How does a small protein occupy a groove whose walls are the edges of two β-strands and whose floor is oily? Backbone groups along the walls need hydrogen-bond partners, while the floor needs cover. That is the problem posed by this fimbrial protein from Serratia. Structures and binding outcomes here are all computed, not measured.

The target sequence is MQNRIIALAVFSALWAPSLPAAEVTISGRITATPCTVDASLNQTLDLGKVQRRDLLQAGTGSEWKAFSLTLNSCPPSTNRVTATFTGTPAPDDNKAFASSGTATGVALQLSNANSSLTLANNASLSVDIDKARKATFPLTARIYSPKGQSSAGSFISFVQVNLSYQ

The 67-residue starting binder is EEDLLEKAYLDFLKARKKLKKDDDDDDDDDDWYNASAVFFILPDDDEEEKKKLKKLIDKMEKEFKEQ

The binder lays a strand, residues 32–42, in the groove and flanks it with two helices. Each variant is compared with the baseline, the best design so far.

What does F40→N, in the binder's strand, do? Predicted binding is reduced. F40 rests against target F158 while its backbone pairs with target V159 and V161. The asparagine variant has no reliable placement, but a small polar amide is plausibly a poor substitute for ring-to-ring packing.

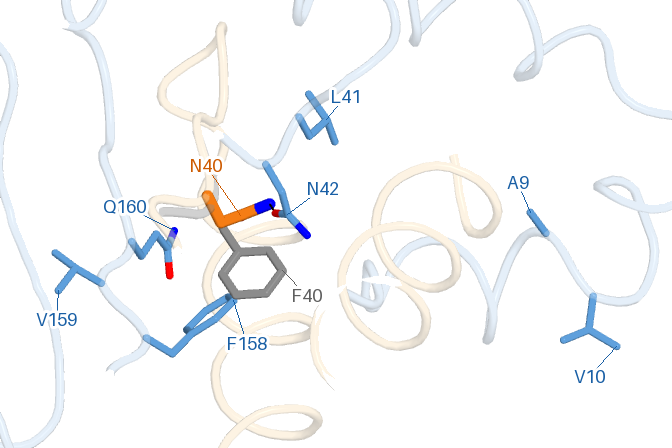
F40→N near target F158, V159 and Q160, with the old side chain gray, the new one orange and target residues blue. Here and below, any dashes link polar atoms that lie close in one sampled model; some don't hold up in repeat predictions, and the text doesn't count them.

What about E2→R + L53→F, near the binder's N-terminus and in its second helix? Predicted binding is essentially unchanged. Position 2 has no lasting target contact with either charge. L53 lies against target Q160, which phenylalanine only grazes, so the extra bulk apparently adds little.

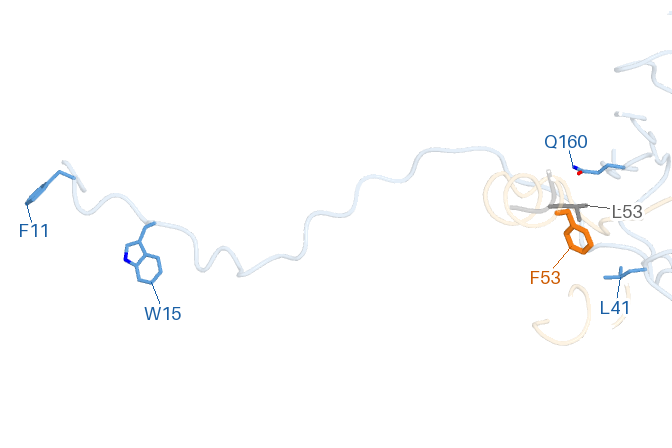
L53→F near target F11, W15, L41 and Q160.

How does F40→R fare in the strand? Predicted binding is greatly reduced, and the complex cannot be modelled reliably. Arginine is long but charged, and it gives up the phenyl ring beside target F158. Together with asparagine, it suggests that this position needs a nonpolar surface.

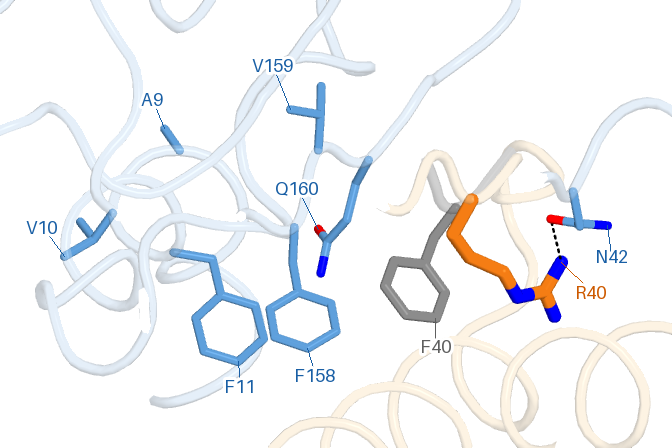
F40→R near target N42, F158, V159 and Q160.

What follows from the strand mutations A35→R + I41→N? Predicted binding is reduced, with no dependable binding geometry. In the baseline, A35 fits against target L47, I143 and F155, and I41 against target V37, V161 and L163. Both mutations put polar groups into oily surroundings, so either could be responsible.

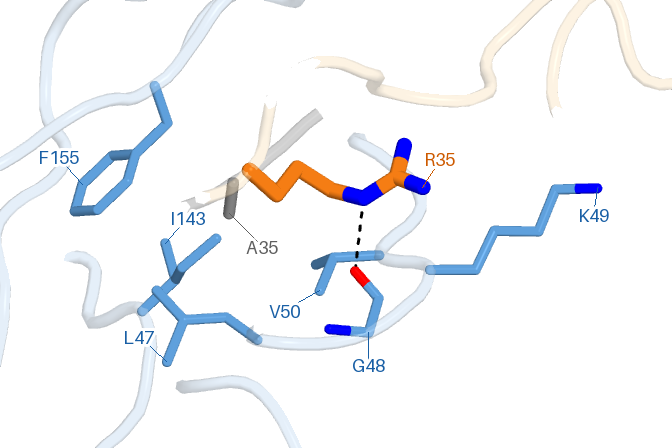
A35→R near target L47, V50, I143 and F155.

How does the second helix respond to L53→K? Predicted binding is reduced, and the binder's placement becomes uncertain. Leucine lies against target Q160. Since phenylalanine is tolerated here with little target contact, hydrophobic character may matter more than that contact, perhaps for the binder's own fold.

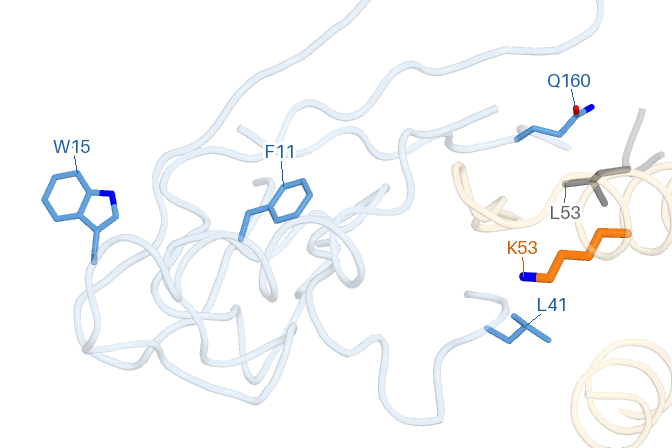
L53→K near target F11, W15, L41 and Q160.

What does F64→M, late in the second helix, do? Predicted binding is improved. Methionine keeps the ring's contacts with target S100 and I156 but leaves target G101. Binder L19 gains target S154 and F155, while binder K65 loses target S100. A flexible nonpolar chain may let the helices settle more comfortably. This variant becomes the baseline.

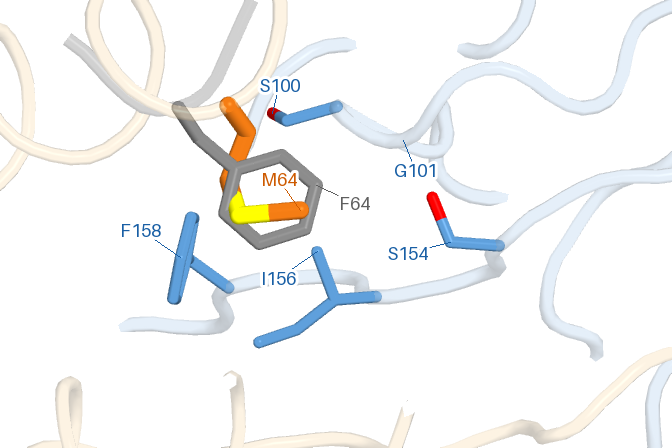
F64→M near target S100, G101, I156 and F158.

What comes of Y33→I + S36→L in the strand? Predicted binding is greatly improved. Isoleucine gives up tyrosine's hydrogen bonds to target S150 and S151 and several packing contacts, but keeps the backbone bond to target V50 and still meets target A103, I143, S151 and A152. Leucine retains serine's backbone pairing and adds packing on target T44 and D46. Binder W32 and N34 gain backbone bonds to target G153, as does binder D45 to target L163.

The strand may seat better with a compact residue at 33, more nonpolar cover at 36, or both; neither mutation is tested alone. Both join F64→M in the baseline.

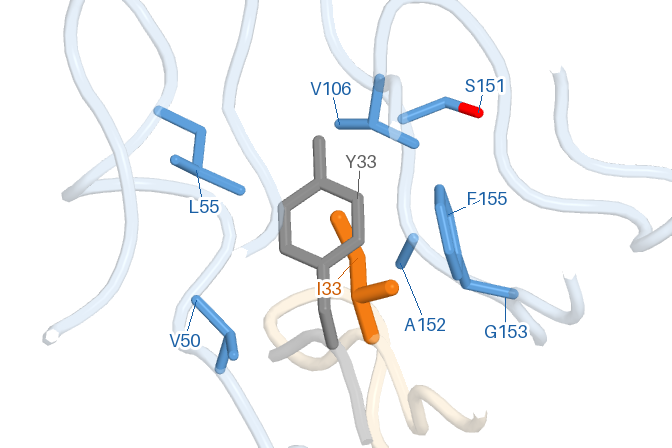
Y33→I near target V50, L55, V106, S151 and A152.

Does K54→R in the second helix matter? Predicted binding is about the same. Lysine only brushes target Q160, whereas arginine hydrogen-bonds to the backbone of target T86. Such a bond may merely replace one made with water.

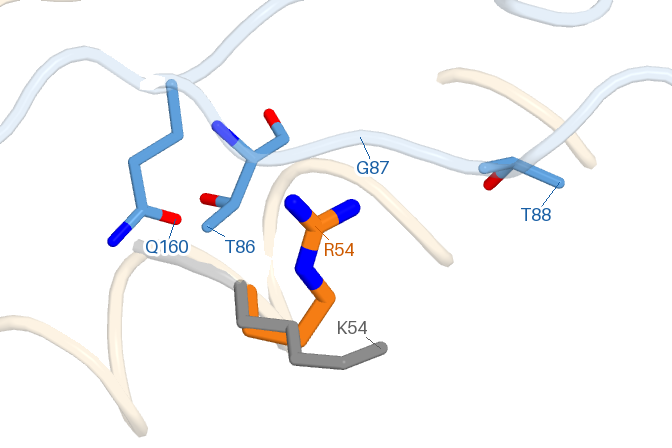
K54→R near target T86, T88 and Q160.

What happens with D11→N in the first helix? Predicted binding is greatly reduced. Aspartate hydrogen-bonds to target N42, and asparagine bonds to that residue's backbone instead. Binder L4 and A8 now also reach target N42, but binder F12 trades target F158 for I156, and binder L19 loses target S154 and I156. The carboxylate probably helps position the whole helix.

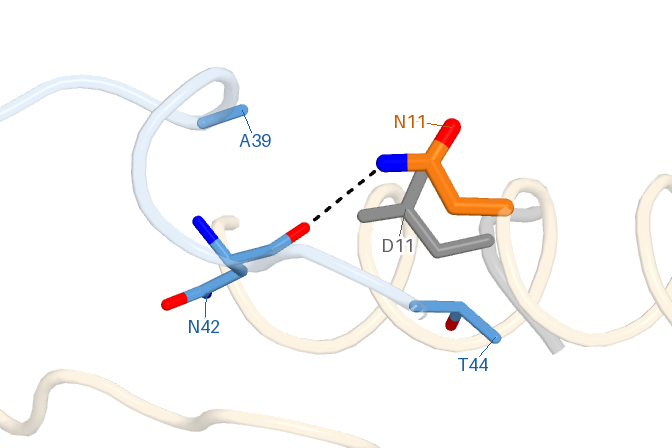
D11→N near target A39, N42 and T44, with the old binder laid onto the new pose.

How does A35→F + D44→I, in the strand and the loop after it, compare? Predicted binding is reduced. Phenylalanine keeps alanine's contacts and also reaches target L108 and R142, while position 44 remains marginal. Despite some new contacts elsewhere, binder L36 loses target T44, binder I57 loses target F158, and binder D45 loses its backbone bond to target L163. The ring may wedge the strand out of place, although D44→I could contribute.

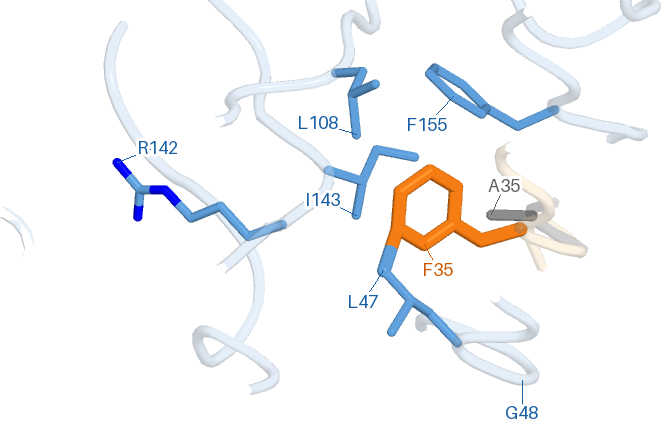
A35→F near target L47, L108, R142, I143 and F155.

And A35→G alone? Predicted binding is essentially unchanged. Glycine keeps the backbone bonds to target L47 and G48 but loses the methyl group's packing, and binder I33 loses target I143. Backbone pairing seems to count for more here than filling the space.

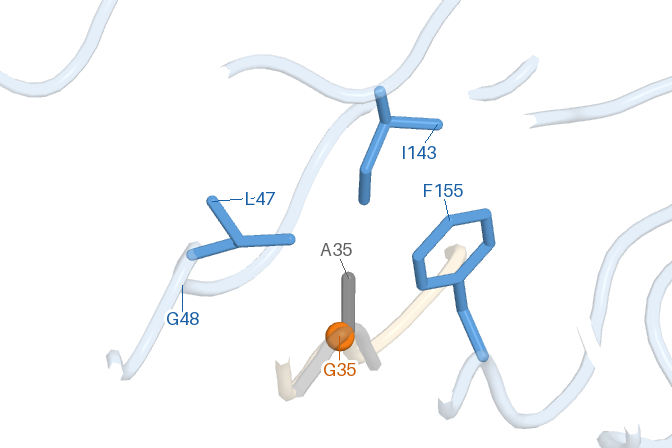
A35→G near target L47, G48, I143 and F155.

What is the effect of D23→N + I41→P, in the first helix and the strand? Predicted binding is greatly reduced. N23 gains a hydrogen bond to target K49, but proline loses isoleucine's packing on target L69, V161 and L163 and its backbone bond to target N42. Binder D11, P43 and D45 lose hydrogen bonds too. Proline, which lacks a backbone NH and fits strands poorly, is the likelier cause, though it is not isolated.

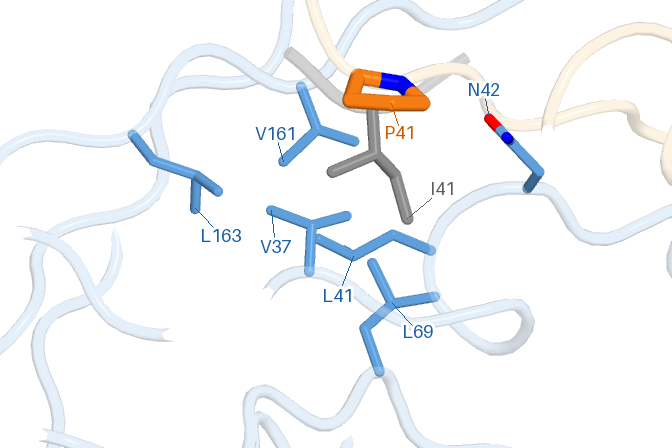
I41→P near target L41, N42, L69, V161 and L163.

What about L5→K + M64→V, one in each helix? Predicted binding is greatly reduced. Neither residue at position 5 holds a target contact. Valine keeps target S100 and I156 but misses target F158, which methionine reaches in the baseline. Its shorter reach and lower helix propensity may matter, but so may the loss of L5.

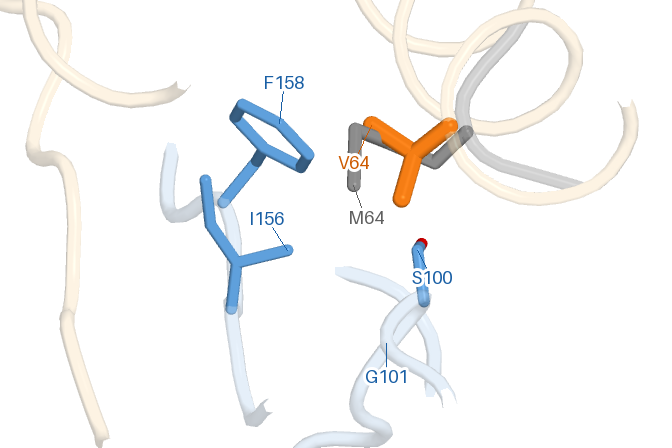
M64→V near target S100, I156 and F158.

What does L5→V do on its own? Predicted binding is reduced. Valine just grazes target L41, so direct contacts explain little. Farther away, binder I41 and L42 gain packing, but binder L42 and D45 lose backbone bonds to target L163, and binder P43 loses its bond to target Y165. Leucine may support the binder's shape indirectly.

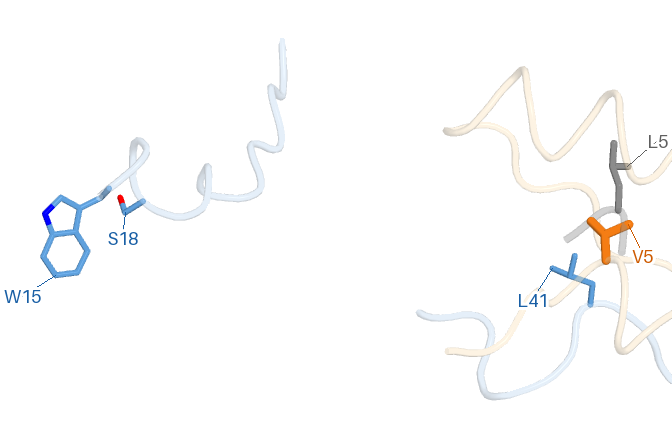
L5→V near target W15, S18 and L41.

How does K50→I in the second helix fare? Predicted binding is greatly reduced. Lysine lies along target N162, while isoleucine finds no lasting partner. Hydrogen bonds from binder D11, D45 and E61 to target N42, L163 and T88, respectively, also disappear, suggesting a wider shift of the binder.

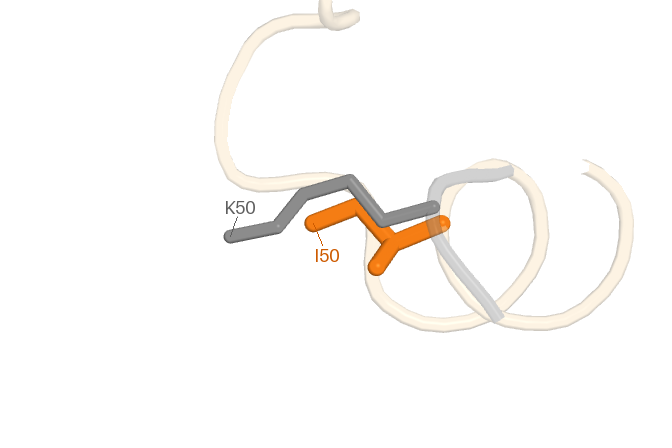
K50→I with the old binder laid onto the new pose and no target residue close enough to draw.

What if the variant is D30→G + K50→I, adding a mutation in the loop before the strand? Predicted binding is about the same as the baseline's. Here I50 does meet target N162, and its backbone bonds to target Q160. Glycine loses the backbone bond from position 30 to target R52, while binder D31 gains packing on that arginine. A looser loop may offset the cost of isoleucine, but the contacts do not show how.

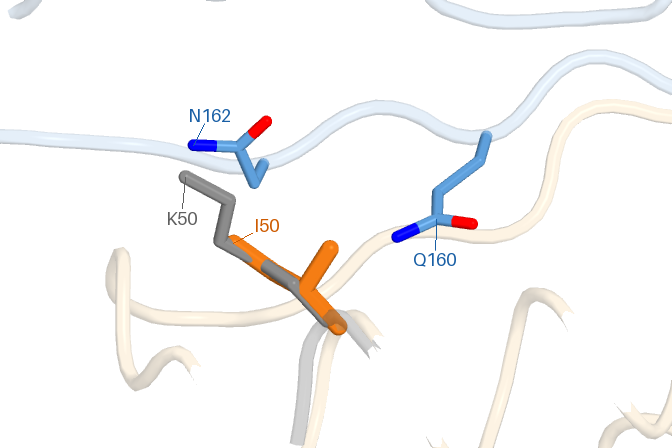
K50→I near target Q160 and N162.

Does D27→F in that same loop make a difference? Predicted binding is effectively unchanged. Neither residue stays in contact with the target, so the ring presumably has nothing there to cover.

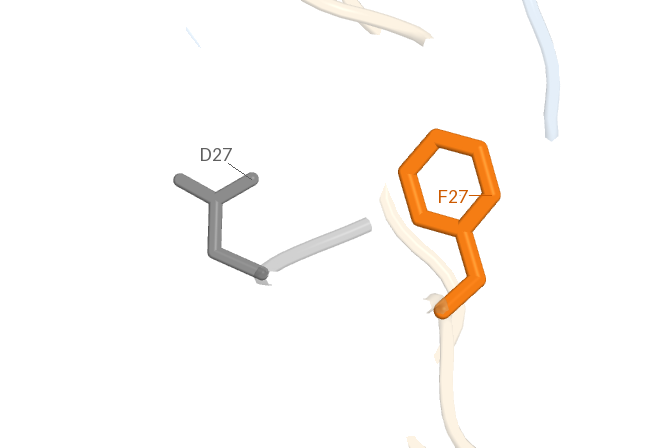
D27→F with the old binder laid onto the new pose and no target residue near enough to show.

The best design carries Y33→I + S36→L + F64→M, and its predicted binding is greatly improved over the start, with a confidently modelled interface. Its sequence is EEDLLEKAYLDFLKARKKLKKDDDDDDDDDDWINALAVFFILPDDDEEEKKKLKKLIDKMEKEMKEQ

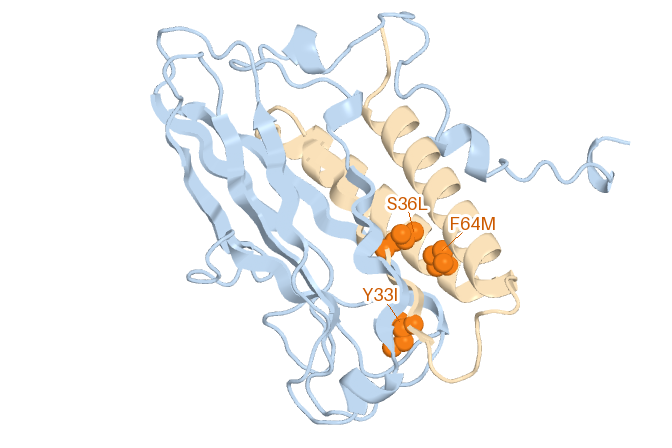
The final complex, with the target pale blue, the binder pale orange and side chains that differ from the start as orange spheres.

The predictions favor an unbroken binder strand that pairs with target Q43–V50 on one side and G153–L163 on the other. Binder I33, A37, F39 and I41 supply nonpolar packing in the groove, with I33 favored in combination with L36, which covers target T44 and D46. Position 35 appears best kept to alanine or glycine. Target F158 gathers a hydrophobic cluster of binder F12, V38, F40, I57, M60 and M64, in which phenylalanine is preferred at 40 and flexible methionine at 64.

Around this core, the predictions favor aspartate at binder position 11 beside target N42, leucine at 5, a hydrophobic residue at 53, and lysine at 50, although that preference depends on position 30. They argue against polar or charged residues at 40 and, less directly, against bulk at 35 and proline or a polar residue at 41. An added contact is of doubtful value if the strand's backbone pairing or the helices' packing is lost in exchange.